Side-chain swaps in a minibinder against an AMIN domain-containing protein

The target was an AMIN domain-containing protein from Nocardioides, possibly a single domain of it, with the sequence: MTMLQAATEDRIAIHTVKNPAAGQLVEIGAGNRLDVKFTHGLTSSWEVVTRPVNLVPLAVGRASFSFLAFRTDVPVQELVLRRSSGETRTLRVVTQP

Its binding site lay mostly on strands and loops, with hydrophobic side chains bordered by arginines. The starting binder was a helical protein of 81 residues: SLYRQVARDLKRLAQYIRDMDREEVLKTLSSYLEFVGGDERIRRVFERLMREFKEEKISLRELMEELEKEIEKLEEEEERR

Co-folded model of the target and the binder:
């Protein structure tokens, strides 16, 4: 009945990527939360330019983004973020079953 | 089936949106609907219940319970075809 809620507390279900490299491959399990954070340049803000539809946004900050990942048949999808300076960062997201 | 997947997804969503306010819930579910809304039956169920929720005719608890129930009905109908 209970789906291991205690064992799958937020810490276990969250995958955090800090300051992703351009083209970084990100693997995330279906049903888990993906957090993307940028910690450089406190005066910079980021925005999501391209969002895979299976990454449902939960929270959006100036430099921090949270998504819930859902199972998809698309093998690799692109999450594209853009800095206020114009710089873009493309993450290659693989959502595992 | 797609309907079984959506029912499972709704259970997971309910865990994360429990603390969200009404507008945040609607935004999150609209984003999820972009993912699965190619199916017309799913779209109709979501749009109807989300409208009732937006109009404060049902609570968040009722919204998520009814979404799951209606999607499970679609799964049962699909299995009979």
């Amino acid at each position: 009945m209970t789906m291991l809620q205690a064992a799958t507390e937020d810490r276990i279900a969250i995958h955090t990527v800090k300051n992703p490299a351009a083209g970084q491959l990100v693997e995330i399990g279906a049903g888990n939360r993906l957090d993307v954070k940028f910690t450089h340049g406190l005066t910079s803000s980021w925005e999501v330019v391209t969002r895979p539809v299976n990454l449902v946004p939960l929270a959006v900050g100036r430099a921090s983004f949270s998504f819930l990942a859902f199972r998809t048949d698309v093998p690799v999808q692109e999450l594209v973020l853009r800095r206020s300076s114009g710089e873009t960062r493309t993450l290659r997201v693989v959502t595992q079953p | 089936s797609l309907y079984r997947q959506v029912a499972r997804d709704l259970k997971r969503l309910a865990q994360y949106i429990r603390d969200m306010d009404r507008e945040e819930v609607l935004k999150t579910l609209s984003s999820y609907l972009e993912f699965v809304g190619g199916d017309e039956r799913i779209r109709r169920v979501f749009e109807r219940l989300m409208r009732e929720f937006k109009e404060e005719k049902i609570s968040l608890r009722e919204l998520m319970e009814e979404l799951e129930k209606e999607i499970e009905k679609l799964e049962e109908e699909e299995e009979r075809r």

All structures and outcomes described here were computed, and none was measured in an experiment. Each design was made from, and compared with, the best one so far, called the parent.

The first design carried R12W in binder helix 1, where arginine had touched target G31 and L68 and hydrogen-bonded to the G31 backbone. Checked in silico, it looked like a downgrade. Tryptophan touched only target I12, so the ring probably did not repay the lost contacts.

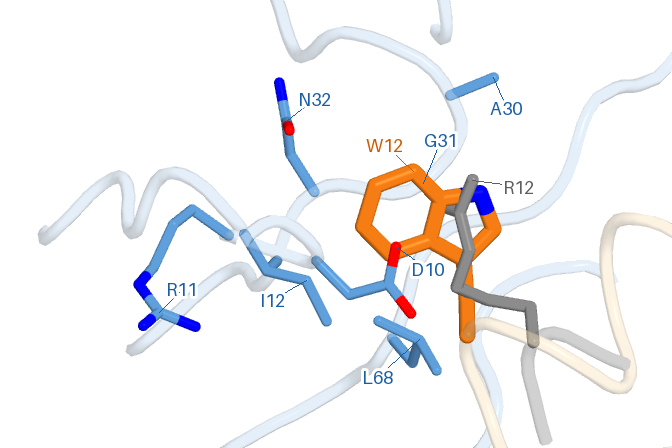
R12W near target I12, G31 and L68, with the old side chain gray, the new one orange and target residues blue. Only one of the repeated predictions is pictured each time, with dashes for its possible hydrogen bonds; the description keeps to bonds found in a majority of the models.

The next design combined L13A, Q15N and Y32F. Binder L13 had rested on target L68 and F70, Y32 on target V56 and F70, and Q15 had no steady partner. The predicted effect was strongly unfavorable, with no reliable binding pose. Trimming the leucine or removing the tyrosine hydroxyl may have been responsible.

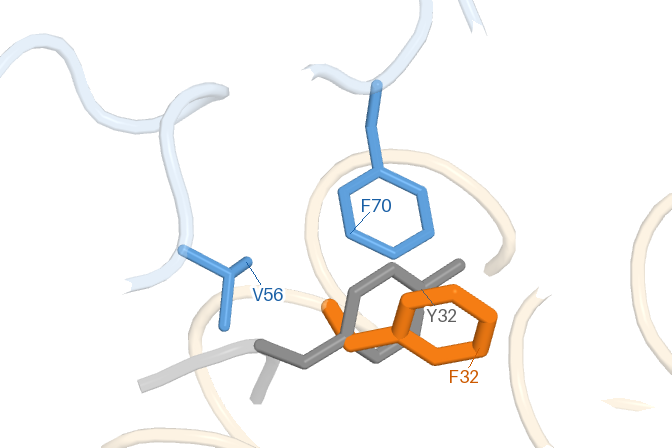
Y32F beside target V56 and F70.

D9V, Y32V and F35Q changed three residues that touched target F70, with F35 also reaching target V53, N54 and T72. With these in place, the binder was expected to bind far worse. It could not be placed confidently, perhaps because two aromatic rings had left a hydrophobic patch at once.

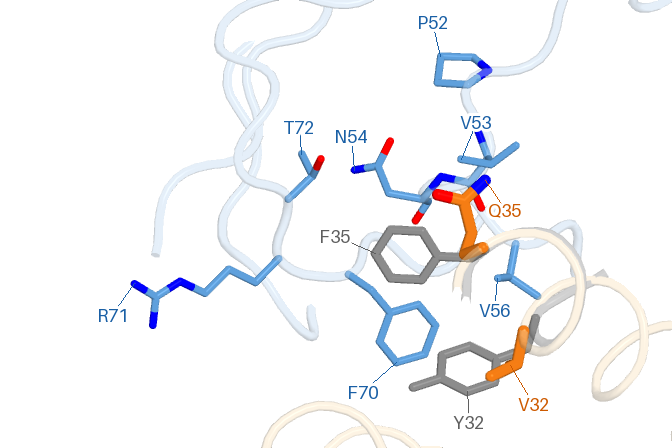
F35Q and Y32V laid onto the parent's pose, near target V53, V56 and F70.

E34V replaced a helix 2 glutamate that formed a salt bridge with target R51. Predicted binding went down sharply, and no dependable complex emerged. Valine cannot pair with a charge and suits helices less well, and either property could have mattered.

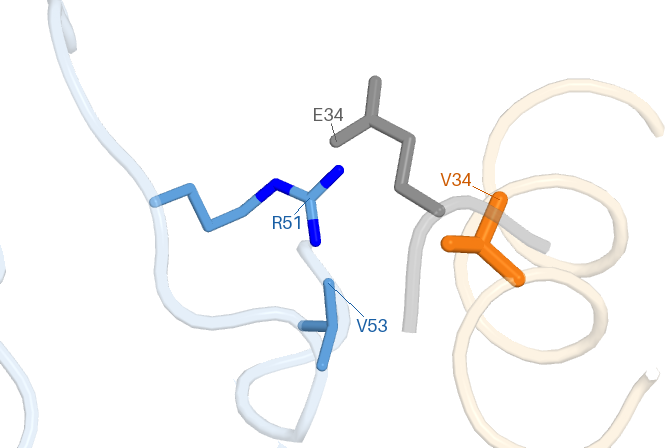
E34V beside target R51 and V53.

Q5L, D9I and E34D altered, respectively, a hydrogen bond to the target R71 backbone, a contact with target F70 and the same salt bridge. Modeling suggested a large loss of affinity, and the pose was uncertain. Aspartate keeps the charge but may have been too short, although the other swaps could equally have done the damage.

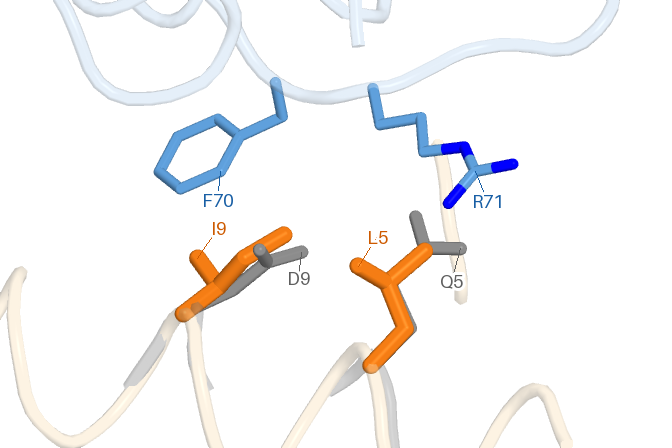
D9I and Q5L laid onto the parent's pose, beside target F70 and R71.

F35E put an acid in place of the ring that lay against target V53, N54, F70 and T72. Predicted binding was far worse than the parent's, with no convincing arrangement of the chains. Burying a charge on this largely nonpolar patch was probably costly.

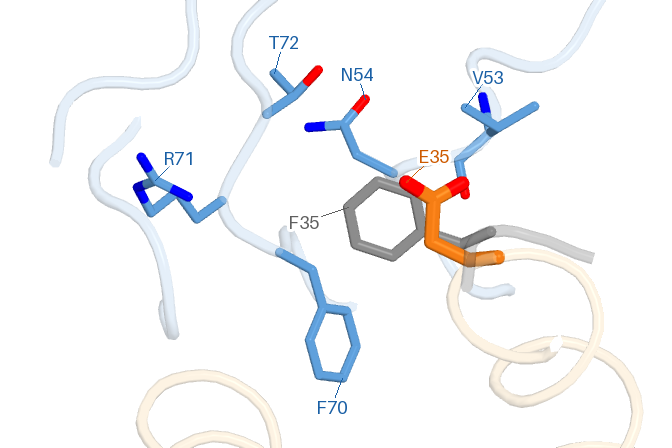
F35E among target V53, N54, F70 and T72.

L13R, Y16L and F35M came together. Binder Y16 had touched target R33, L58 and L68, while L13 and F35 both met target F70. In silico, this looked like a severe downgrade, without a trustworthy pose. A charge among hydrophobic residues was one possible cause, and the loss of two rings another.

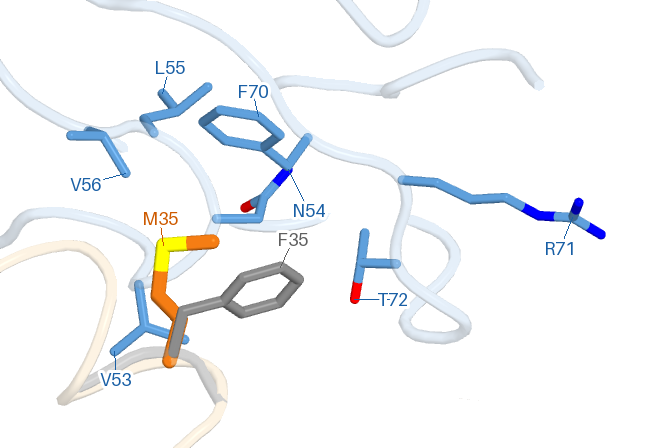
F35M laid onto the parent's pose, near target V53, N54 and F70.

D9S, S31A and E34V changed residues touching target F70, P57 and R51, respectively. The computed verdict was strongly unfavorable, and the binder's position was unresolved. E34V alone had done the same, so this said little about the other two swaps.

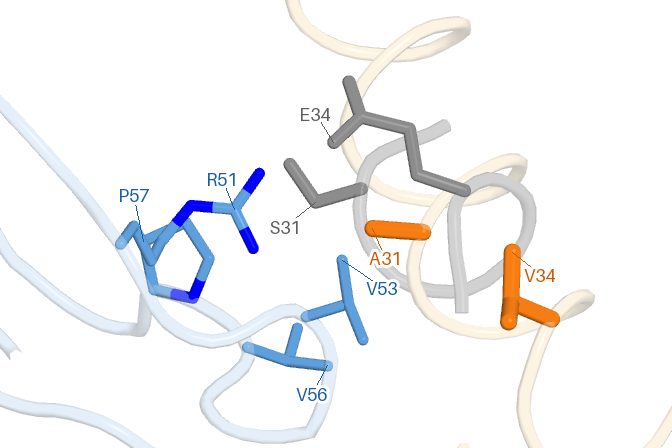
S31A and E34V near target R51, V53 and P57.

S31L enlarged the serine lying against target P57. With leucine there, the binder was predicted to bind worse. The P57 contact remained and binder Q5 now leaned on target R71, but binder R12 left target L68. The site may have preferred a small side chain.

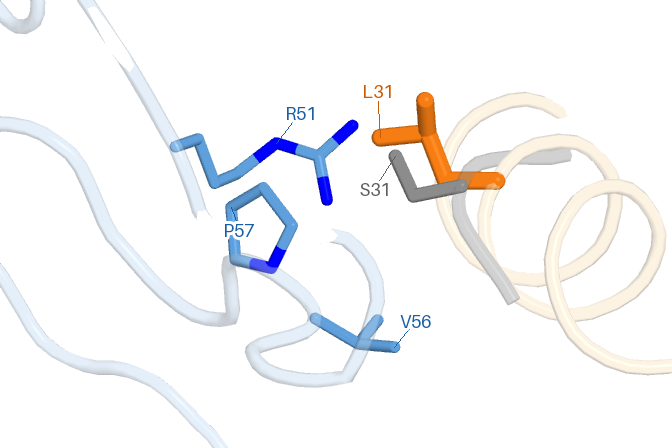
S31L beside target R51, V56 and P57.

D9N, L13S and Y32W again changed three neighbors of target F70. Computed binding dropped steeply, leaving no credible pose. A polar stub at 13 or an oversized ring at 32 could have spoiled the fit, but neither swap was isolated.

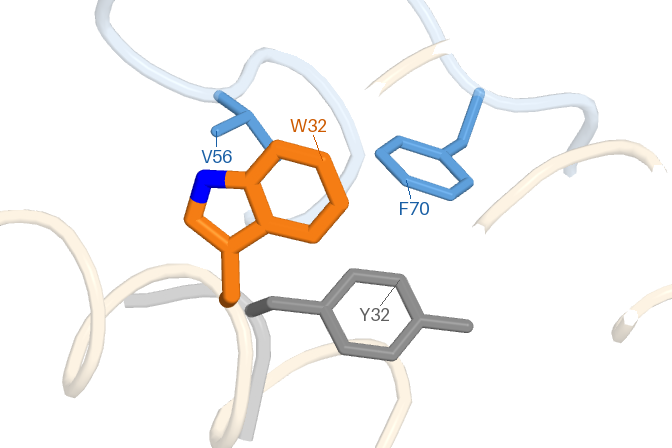
Y32W beside target V56 and F70.

F35V shrank the side chain that spanned target V53, N54, F70 and T72. Modeling suggested that the binder roughly retained its affinity, and the starting design remained the parent. Valine touched only V53, while binder R12 traded target L68 for I12. The phenyl ring's extra contacts apparently added little, and a small nonpolar residue was tolerated where glutamate was not.

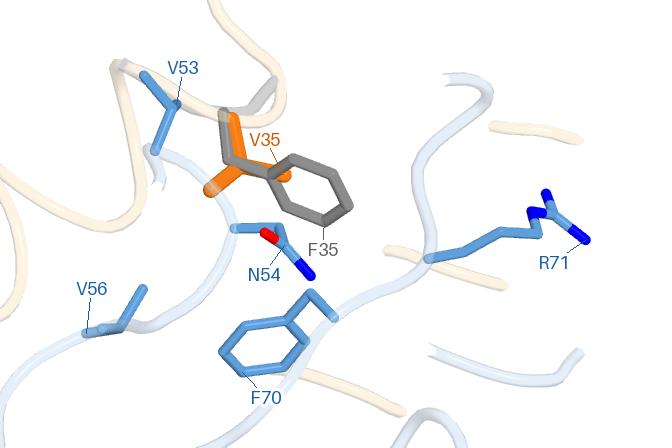
F35V near target V53, N54 and F70, with the old binder laid onto the new pose.

R12F replaced the arginine that met target G31 and L68. Predicted binding was worse than the parent's. Phenylalanine still touched G31 but lost the hydrogen bond to its backbone and the contact with L68. Taken with R12W, this suggested that arginine's reach and polar tip suited this spot better than a ring.

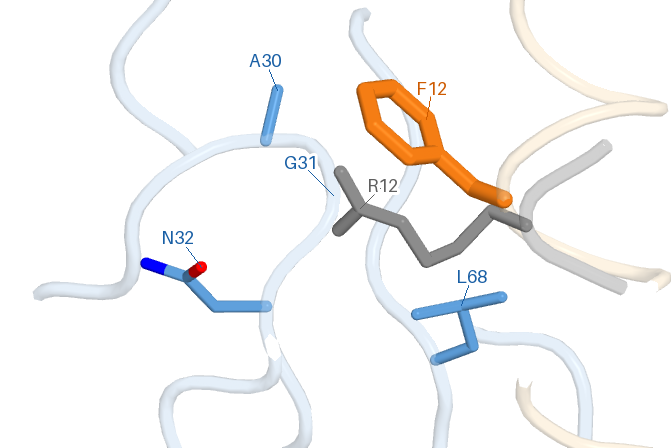
R12F near target A30, G31, N32 and L68.

F35Y added a hydroxyl to the ring resting on target V53, N54, F70 and T72. Checked in silico, it looked like a major upgrade, and this design became the new parent. Tyrosine lay against target V53, N54, F70 and R71 and hydrogen-bonded to the R71 backbone. The gain probably came from adding a directional anchor while keeping the aromatic packing.

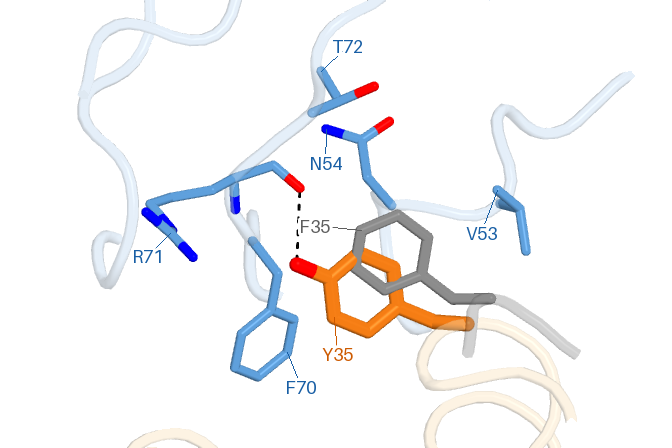
F35Y among target V53, N54, F70, R71 and T72.

With Y35 carried forward, S31E placed an acid where serine touched target P57. The computed effect on binding was unfavorable. Glutamate kept that contact and formed a salt bridge with target R51, while binder R12 slipped off target L68. An extra charge pair did not guarantee a gain, perhaps because binder E34 already served that arginine.

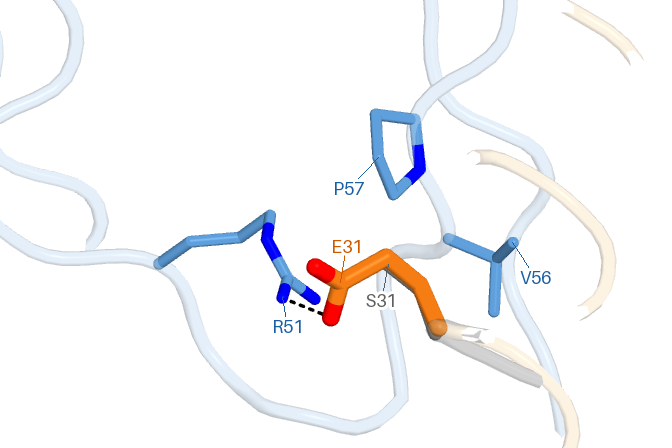
S31E beside target R51, V56 and P57.

The next design joined Y16F, T28I and Y35T. In the parent, Y16 touched target I12, R33, L58 and L68, while T28 and Y35 hydrogen-bonded to the backbones of target P57 and R71, respectively. With these swaps, the binder was expected to bind far worse. F16 kept all its partners but I12, I28 rested on target L58, and T35 reached only target V53. Binder M20 left L58, and binder R12 gained a hydrogen bond to the target D10 backbone. Losing both of helix 2's backbone anchors was a plausible cause.

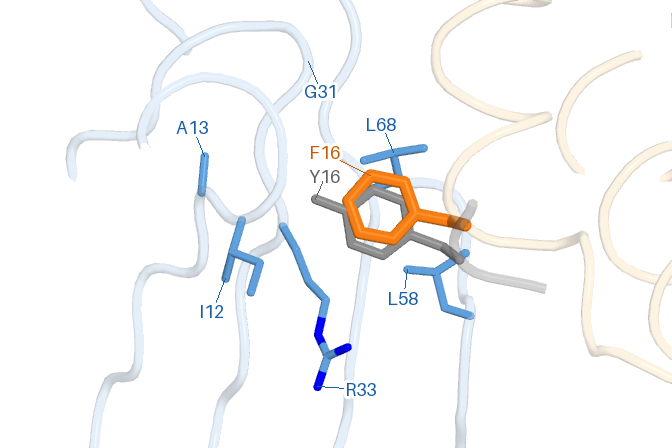
Y16F near target I12, R33, L58 and L68.

E24T, Y35L and K73E replaced the tyrosine bonded to target R71, along with two residues, in helices 2 and 4, that had no steady partner. Predicted binding went down. Leucine still covered target V53, N54 and F70, T24 grazed target L58, E73 made no lasting contact, and binder Q5 settled against target R71. The missing tyrosine hydrogen bond was the likeliest explanation, though the swaps were not separated.

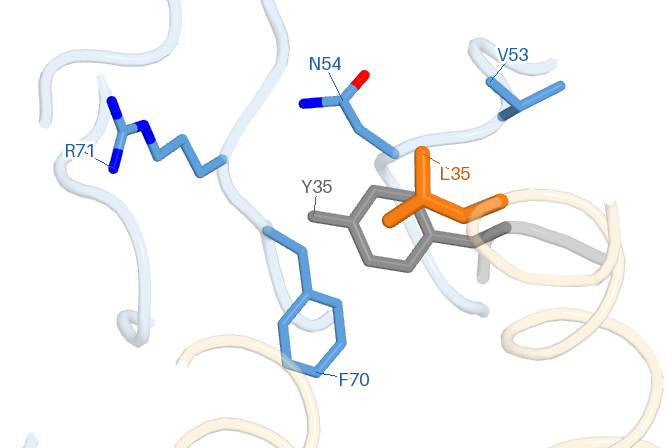
Y35L among target V53, N54, F70 and R71.

T28L changed only the threonine that hydrogen-bonded to the target P57 backbone. Modeling suggested that the binder lost much of its affinity. Leucine lay against target V56 and L58, but its side chain could not make that bond. New hydrophobic contacts apparently could not substitute for a well-placed hydroxyl.

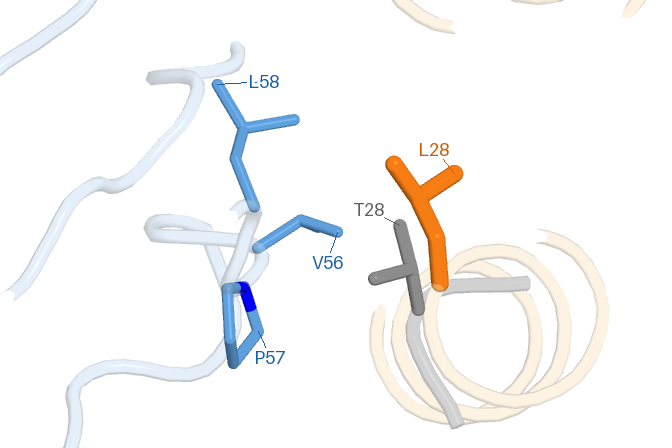
T28L beside target V56, P57 and L58.

Q15K, Y16L and T28Q altered a glutamine that now touched target I12, the ring spanning target I12, R33, L58 and L68, and the same threonine. Predicted binding was far worse than the parent's, and no pose could be trusted. Glutamine may have been too long to stand in for threonine, or leucine too small for the ring's place.

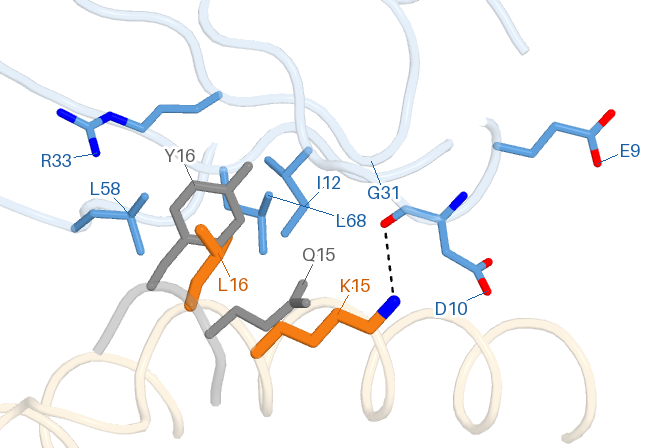
Y16L and Q15K near target I12, R33, L58 and L68.

L2F, Q15R and Y16F all lay in helix 1. Binder L2 had no steady partner, Q15 touched target I12, and Y16 touched target I12, R33, L58 and L68. In silico, the combination looked like an upgrade, and it became the parent. R15 and F16 kept their predecessors' partners, F2 found none, and binder R12 lost target L68. The contacts did not explain the gain, and no single swap could be credited.

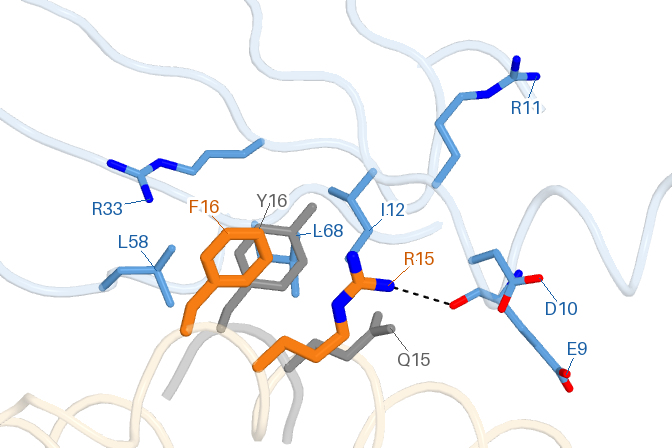
Y16F and Q15R near target I12, R33, L58 and L68.

That design, carrying L2F, Q15R, Y16F and F35Y, was the best overall. It was predicted to bind far better than the starting binder, with a confidently modeled interface. Its sequence was: SFYRQVARDLKRLARFIRDMDREEVLKTLSSYLEYVGGDERIRRVFERLMREFKEEKISLRELMEELEKEIEKLEEEEERR

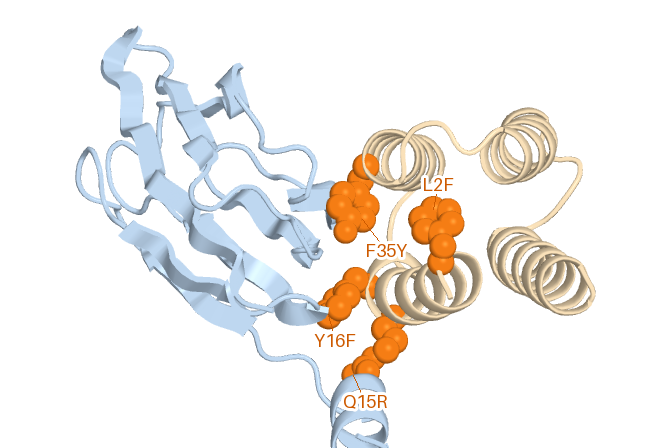
The final complex, with the target pale blue, the binder pale orange and the side chains that differ from the start as orange spheres.

Against this target, the predictions favored hydrophobic packing held in place by specific polar contacts, most clearly in binder helix 2. They favored tyrosine at 35, covering target V53 and F70 while bonding to the R71 backbone, threonine at 28 for the target P57 backbone, and glutamate at 34 opposite target R51. Small serine was preferred at 31, where it finally hydrogen-bonded to R51, and arginine at 12 beside target G31. Leucine at 13, an aromatic ring at 16 and tyrosine at 32 together covered target V56, L58, L68 and F70, although these positions were varied only in combinations. The predictions disfavored rings at 12, bulk at 31, an acid at 35, and trading the polar contacts at 28 or 34 for nonpolar side chains.